Client: The target is an SH3b domain-containing protein from the Bacillus cereus group.

Target sequence: MWTHKDITYKLGGTDHEDPLDYLKSHGVSESKFRTDVLKAYNGHSVTVEAKPQPSESVTEASGVAYIDGFNVNLRSGPSTSNVVIRQLEKGESYKVWGKLGNWLNLGGNQWIYHDSSYIRYNSGKDESIIGKRVESKVNSLNYYNRPTWNKSYAAGTVDTGLGFTIIDKISVNGSPQYKVKNSRGNVFYITASLYYVQVK

Starting minibinder: NMSEEEEDKYAGMLMQLSEFFAKQMEQLAYLLKKAKAKGDKKREEEILQELRKMLAFMKQFAEPSMPMAIFYRQVKKILAAQ

Predicted complex (target, then binder):
């Protein structure tokens, strides 16, 4: 549970005045950056840099897996060491509920390995938002000519209440963007973070 | 000289940092509202001190086109209203 005391100590505990300089000087990976920031903020100290152990947690997923192969193993868990429950046949399809690496959860203790040679997986894009309008909640919000956060490729800014029509949602270097179009059909990219924008 | 890919990587890391501090600012603003409603002046001042420290930290990224500049201005506005 986060407390005022934890906030005070963690926000005040760094001697670095420029986190970008820290990242550059230490060659920090995206995963290490996220881990270090969370640990510092949550009040957990790391006495020794931990060996990387992949945090293998099931993530939510959506969409449909289509079986395009024969005798495709359905397993009781997300590993080849898990028992094969039965085999699936070409032409079958299953709703996907989660994933772990390349393993797709078809519900409960039912897992398949996503190999594109025999599984066609259509992850559910946020199609409920396609065609909706994204509007800025802030003034001078950058939008970009391509999927980047680099201001050298900013196409311009929008003020509060201005925005675009959503075409797609993507991930760009660890943060979400909407691929969008203006009324003339020109394509841009803008943050999908709800700290900056809202969908109408 | 950094490559375009390296620049994009670090720009993305700065965007992630901006999102992290946006979350912290929301939490501190909420706690400030609660402290004011309770009349807890000591707690109110502690929270304001944290916002001032956050503002000083964020200033390094406050160039107008940077993602964090927006939240820097919002924290500055909160503090000015006190």
């Amino acid at each position: 549970m986060w407390t005022h005391k934890d906030i005070t100590y963690k926000l005040g505990g760094t001697d670095h005045e420029d986190p970008l300089d820290y990242l550059k000087s230490h060659g920090v990976s995206e995963s290490k950056f996220r881990t270090d920031v969370l640990k510092a903020y949550n009040g957990h100290s790391v006495t020794v840099e931990a060996k990387p152990q992949p945090s293998e947690s099931v993530t939510e997923a959506s969409g449909v897996a289509y079986i395009d192969g024969f005798n495709v193993n359905l397993r009781s868990g997300p590993s080849t060491s898990n028992v094969v429950i039965r085999q699936l046949e070409k032409g079958e399809s299953y709703k996907v509920w989660g994933k772990l690496g390349n393993w797709l959860n078809l519900g409960g203790n039912q897992w398949i390995y996503h190999d594109s040679s025999y599984i066609r997986y259509n992850s559910g894009k946020d199609e409920s938002i396609i065609g909706k309008r994204v509007e800025s909640k802030v003034n001078s919000l950058n939008y970009y000519n391509r999927p980047t956060w680099n201001k050298s490729y900013a196409a311009g800014t929008v003020d509060t209440g201005l925005g675009f029509t959503i075409i797609d949602k993507i991930s760009v270097n660890g943060s979400p963007q909407y691929k969008v179009k203006n009324s003339r059909g020109n394509v841009f990219y803008i943050t999908a973070s709800l700290y900056y924008v809202q969908v109408k | 000289n950094m490559s375009e890919e390296e620049e994009d990587k670090y720009a993305g890391m700065l965007m992630q940092l901006s999102e992290f501090f946006a979350k912290q600012m929301e939490q501190l603003a909420y706690l400030l509202k609660k402290a004011k409603a309770k009349g807890d002046k000591k707690r109110e001042e502690e929270i304001l001190q944290e916002l001032r420290k956050m503002l000083a930290f964020m200033k390094q990224f406050a160039e107008p086109s940077m993602p964090m500049a927006i939240f820097y201005r919002q924290v500055k506005k909160i503090l000015a209203a006190q």

Consultant: The structures and the effects of each mutation are computed predictions, not measurements.

Client: What does F71H do?

Consultant: It is predicted to improve binding greatly. In the binder's third helix, Phe71 rests against target Tyr195 and Tyr196. Histidine keeps a ring against Tyr196 and adds a hydrogen bond to it, which phenylalanine's side chain cannot make. That may explain the gain, though the binder also shifts, and its Ser18 picks up a backbone hydrogen bond with the same tyrosine. This variant becomes the parent, the design we compare against.

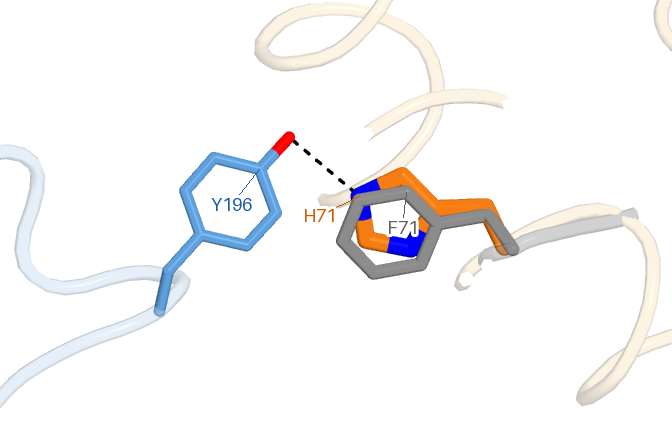
F71H beside target Tyr196, with the old side chain overlaid in gray, the new one in orange and the target in blue. These views use one predicted model apiece and draw its polar contacts as dashes; the text goes by what most predictions agree on, which may be fewer bonds.

Client: How about E50A/Q60G?

Consultant: Predicted binding is about the same, so the parent stays. Both sites are in the binder's second helix. Glu50 touches target Ser45 and Val46 and hydrogen-bonds to the Val46 backbone, all of which alanine gives up. Position 60 has no lasting target contact either way. The Glu50 contacts therefore look dispensable.

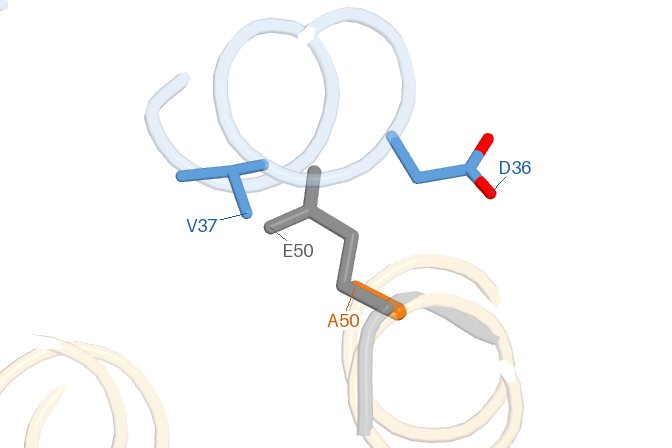
E50A with target Asp36 and Val37, the parent overlaid on the new pose.

Client: And M15D/E50L?

Consultant: That pair is expected to hurt badly and is dropped. The variant cannot be placed reliably on the target, so only the old contacts offer clues. Met15, in the binder's first helix, lies against target Trp149 and Tyr196, an aromatic surface ill suited to a short, charged aspartate. Since binder position 50 tolerates alanine, M15D is the likelier cause, although leucine could bring trouble of its own.

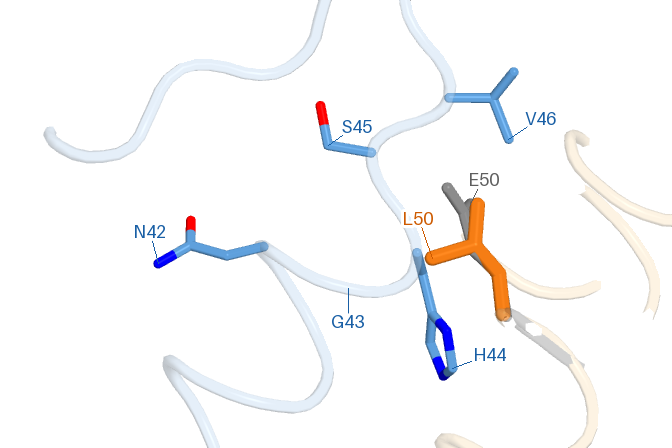
E50L laid onto the parent's pose, near target residues Asn42 through Val46.

Client: What happens with E7D/D8P?

Consultant: It is predicted to impair binding severely, leaving no trustworthy pose, and we keep the parent. In the binder's first helix, Glu7 hydrogen-bonds to target Asn150, while Asp8 bonds to target Thr148 and has a backbone hydrogen bond with Asn173. Aspartate shortens the reach of position 7. Proline removes the carboxylate at 8 and tends to bend a helix. Either mutation could contribute.

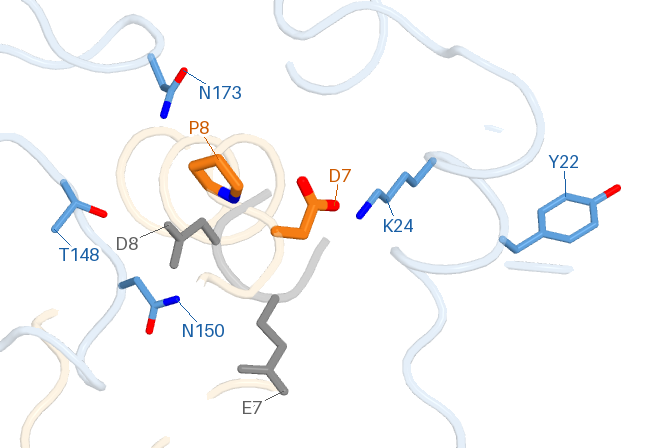
E7D/D8P with target residues including Thr148, Asn150 and Asn173.

Client: What about M66Q?

Consultant: No real change in binding is expected. Met66, in the binder's third helix, leans on target Asn142. Glutamine keeps that contact and adds a hydrogen bond to the backbone of target Ser140, but the pose moves and binder Tyr10 leaves target Leu23. The gain and loss may cancel, and the mutation is not kept.

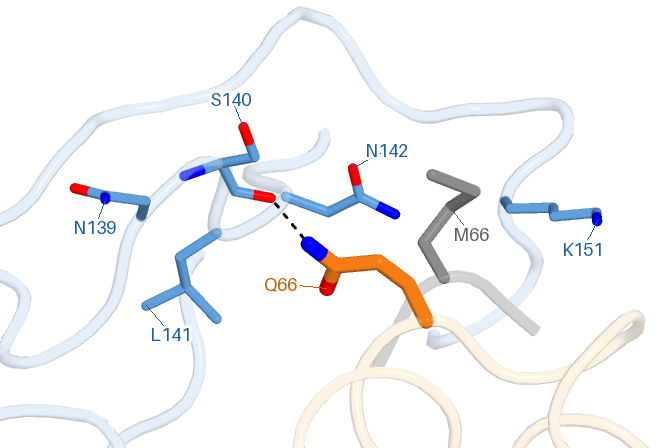
M66Q beside target Asn139, Ser140, Leu141, Asn142 and Lys151.

Client: How does I70V fare?

Consultant: It is expected to hurt, so the parent keeps isoleucine. Both side chains touch target Val138 from the third helix, valine with one carbon fewer. The binder shifts and its Glu50 no longer rests on target Ser45, but that contact already looks dispensable. The contacts do not really explain this result.

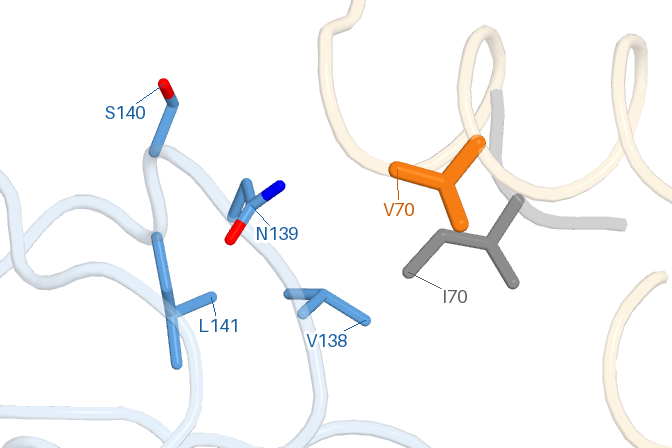
I70V next to target residues Val138 through Leu141.

Client: And P64K/H71V?

Consultant: Together they are predicted to improve binding, making this the new parent. Pro64, in the binder's second helix, only grazes target Lys151, whereas the long, positive lysine forms a salt bridge with target Asp18. Binder Val71 trades histidine's contacts with target Tyr196 for nonpolar contact with Tyr195.

As the pose adjusts, binder Met25 replaces Lys23 against Tyr195, binder Pro67 replaces Ser18 in backbone hydrogen bonding with Tyr196, and binder Asp8 bonds to target Asn150. The salt bridge is an appealing explanation, but neither mutation can take the credit alone.

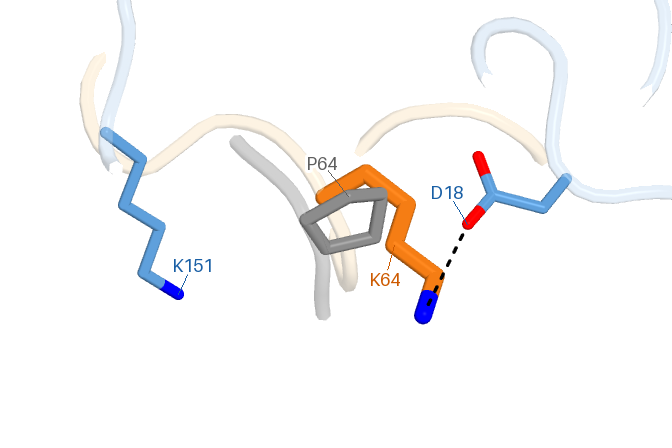
P64K with target Asp18 and Lys151.

Client: What does M2D/K64I do?

Consultant: This variant is predicted to impair binding and is set aside. Met2, in the binder's opening loop, touches target Lys24, while aspartate there finds no stable partner. Isoleucine at 64 cannot form the salt bridge with target Asp18 and merely brushes Lys151. Binder Phe61 also comes off target Pro19. The lost charge pair plausibly matters, though this variant cannot separate the two mutations.

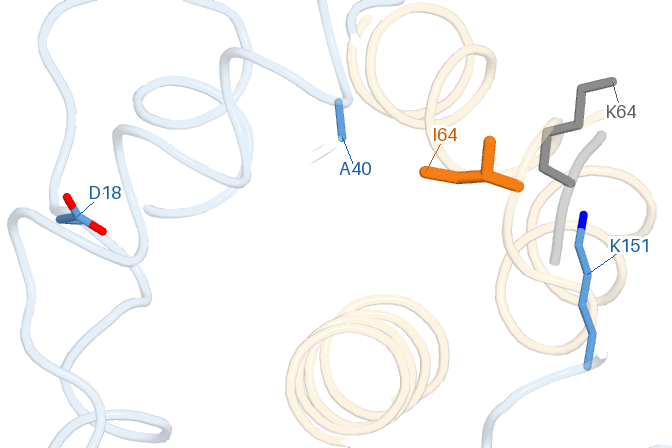
K64I with target Asp18, Ala40 and Lys151.

Client: How about Q16M?

Consultant: Expected binding holds level, and the parent stands. Gln16, in the binder's first helix, touches target Gly174 and hydrogen-bonds to the Asn173 backbone. Methionine keeps only the Gly174 contact. In the shifted pose, binder Ser18 gains a hydrogen bond to target Tyr196, while binder Lys64 loses its salt bridge. So that bridge may not be essential in every pose.

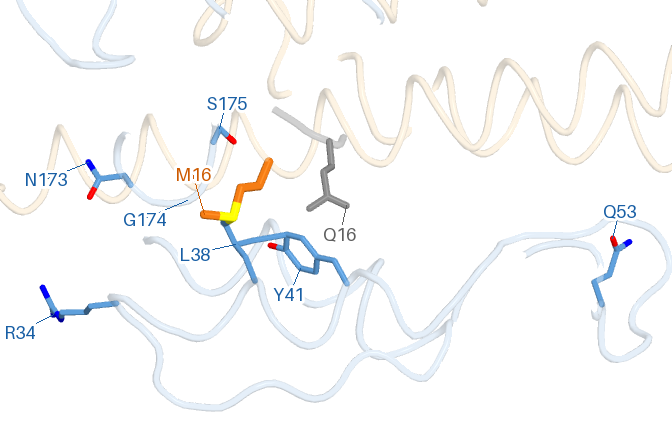
Q16M among target residues including Arg34, Asn173, Gly174 and Ser175.

Client: And A11Q/Q16P?

Consultant: It is expected to hurt a great deal, with no dependable pose, so neither mutation is kept. Binder Ala11 sits against target Trp149 and Asn150, where glutamine may be too large. Proline at 16 removes the amide that bonds to target Asn173 and could kink the first helix. Because methionine does without that bond, crowding or helix distortion seems the better explanation.

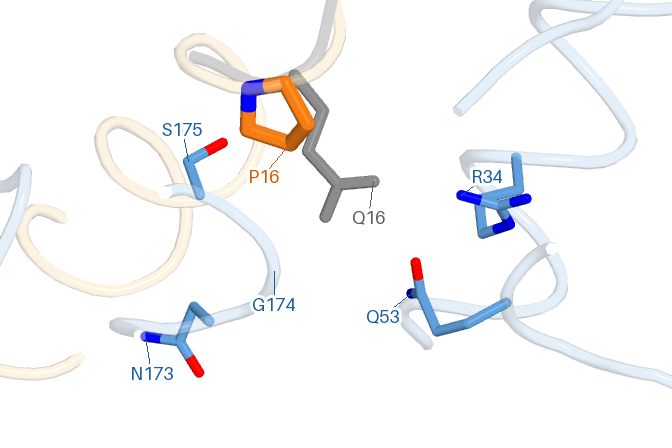
Q16P laid onto the parent's pose, near target Arg34, Gln53 and Asn173 through Ser175.

Client: What happens with M66N?

Consultant: This mutation is expected to help, and it is carried forward. Binder Met66 simply lies against target Ser140 and Asn142, whereas asparagine hydrogen-bonds to the backbone of both. Elsewhere, binder Ser18 and Val71 engage target Tyr196, and binder Glu63 gains a backbone hydrogen bond with target Lys151, although binder Asp8 and Phe61 let go of target Asn150 and Pro19. Glutamine offers the same amide without benefit in an earlier parent, so the shorter side chain may position it better.

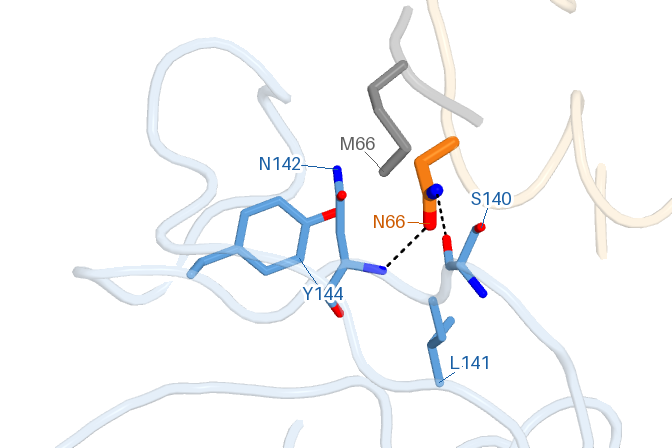
M66N beside target Ser140, Leu141, Asn142 and Tyr144.

Client: What does I70V do in this parent?

Consultant: Here it is predicted to make little difference, and it is not adopted. Binder Ile70 now touches target Val138, Leu141 and Tyr196, and valine loses only Leu141. Meanwhile binder Arg73 bonds to the backbone of target Asn139, and binder Glu4 settles against target Tyr153. Those gains may compensate, suggesting that the cost of trimming this side chain depends on its surroundings.

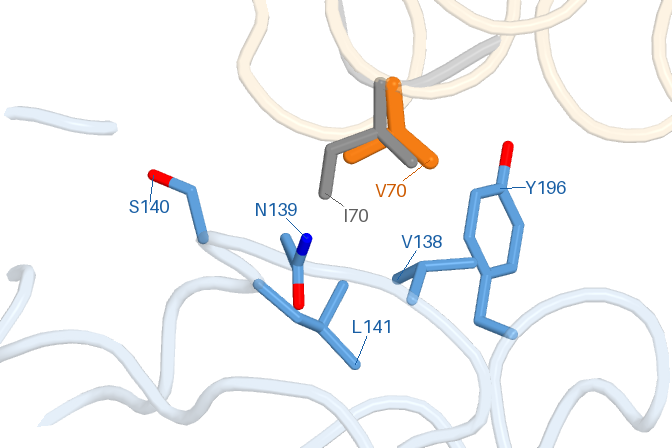
I70V with target Val138 through Leu141 and Tyr196, the parent overlaid on the new pose.

Client: And R43E?

Consultant: Predicted binding is essentially unchanged, so the parent remains. The pose moves, but neither arginine nor glutamate at this second-helix site holds on to the target, which probably explains why reversing the charge is tolerated.

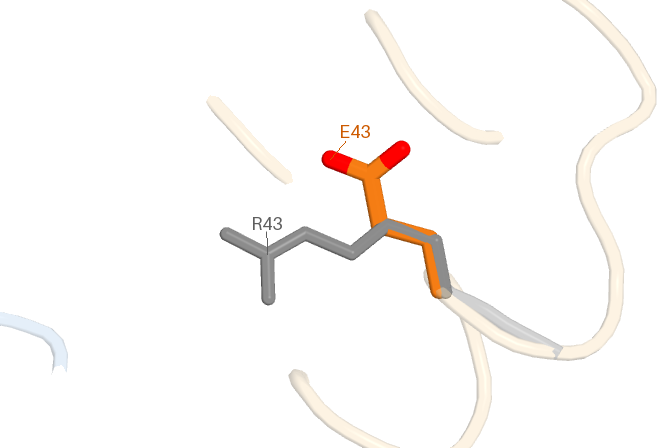
R43E with the parent overlaid on the new pose and no target residue near enough to draw.

Client: How does M2V/P67W fare?

Consultant: It is predicted to impair binding sharply and is discarded. Valine at binder position 2 keeps target Lys24 but loses Leu20. In the third helix, Pro67 rests on target Tyr196 and shares a backbone hydrogen bond with it. Tryptophan keeps both interactions, reaches target Leu141, Asn142, Trp149 and Thr191, and hydrogen-bonds to Tyr144.

However, binder Asn66 loses its hold on target Asn142, and binder Glu63 its bond with target Lys151. The bulky ring may displace useful neighbors, or proline may be needed to shape the helix. More contacts need not mean a better fit.

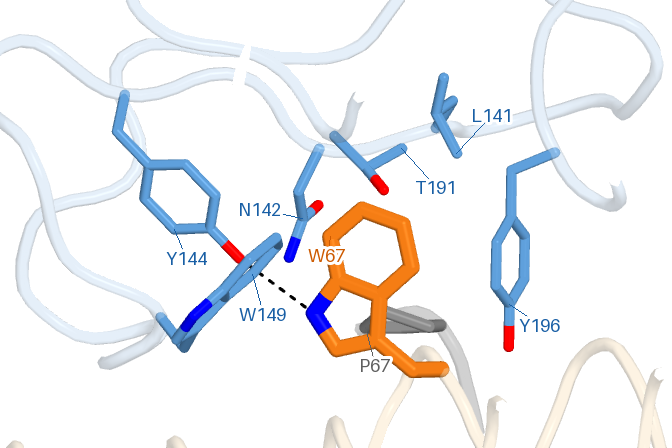
P67W among target Leu141, Asn142, Tyr144, Trp149, Thr191 and Tyr196.

Client: What about M2D alone?

Consultant: It is expected to neither help nor hurt, and the parent is retained. Aspartate gives up methionine's contacts with target Leu20 and Lys24 at no apparent cost. That points to K64I and P67W as the likely causes in the pairs that also change binder Met2, though one has a different parent and the other uses valine.

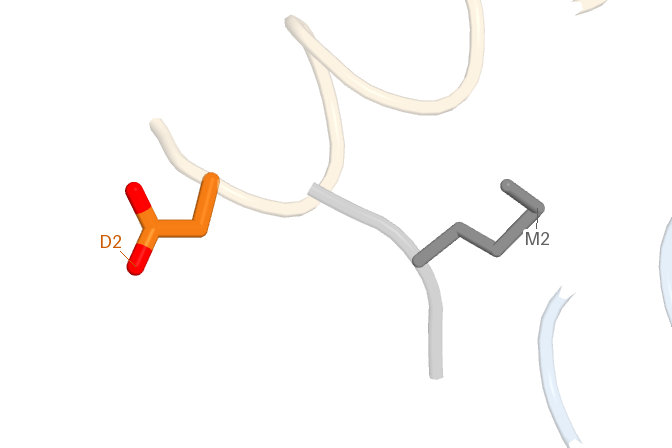
M2D with the parent overlaid on the new pose and no target residue within drawing range.

Client: And K9R/Q16E?

Consultant: Binding is predicted to stay about where it is, so the pair is not kept. In the binder's first helix, Lys9 hardly reaches target Asn173, while arginine forms a salt bridge with target Glu30. Glutamate at 16 exchanges hydrogen bonds with target Arg34 and Asn173 for a salt bridge to Arg34. The new charge pairs may only repay the lost bonds and the cost of shedding water.

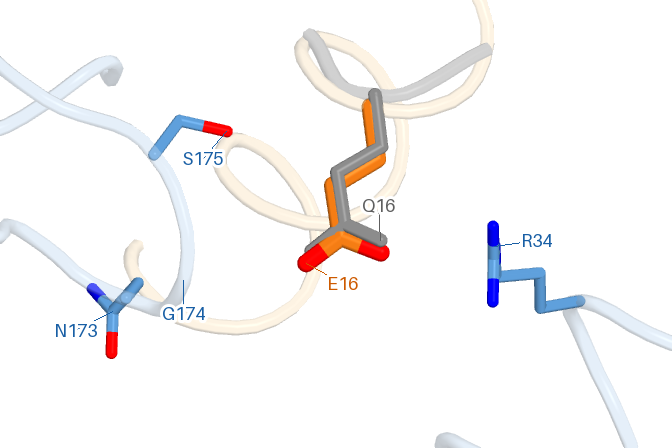
Q16E beside target Arg34, Asn173, Gly174 and Ser175.

Client: Which design comes out best overall?

Consultant: The one carrying P64K/M66N/F71V, which is predicted to bind far better than the start: NMSEEEEDKYAGMLMQLSEFFAKQMEQLAYLLKKAKAKGDKKREEEILQELRKMLAFMKQFAEKSNPMAIVYRQVKKILAAQ

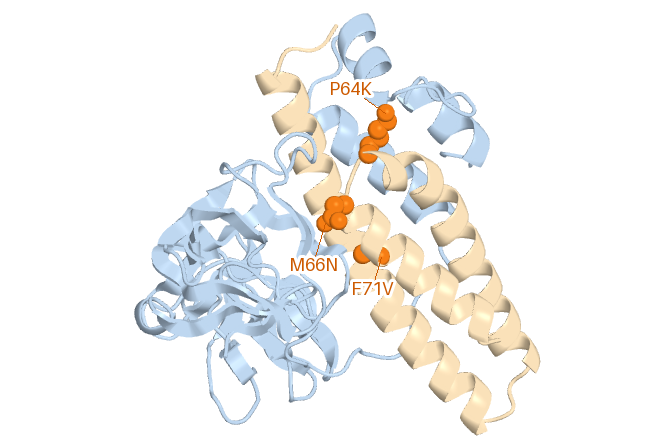
The final complex, with the target in pale blue, the binder in pale orange and the side chains of P64K/M66N/F71V as orange spheres.

Client: So what does this target want from a binder?

Consultant: The predictions favor an unbroken first helix, with small Ala11 and nonpolar Met15 against target Trp149, and Asp8 and Ser18 hydrogen-bonding to target Thr148 and Tyr196. Further along the binder, they favor positive Lys64 near target Asp18, the short amide of Asn66 along the backbone of target Ser140 and Asn142, and compact Pro67 against Tyr196. Isoleucine is the safer choice at binder position 70. At 71, histidine outranks phenylalanine, and valine does well alongside Lys64.

Binder positions 2 and 43 look tolerant, and 16 accepts methionine or, with Arg9, glutamate. The things to avoid, all inferred from paired mutations, are proline within the first helix, a charge at 15, isoleucine at 64 and bulk at 11 or 67.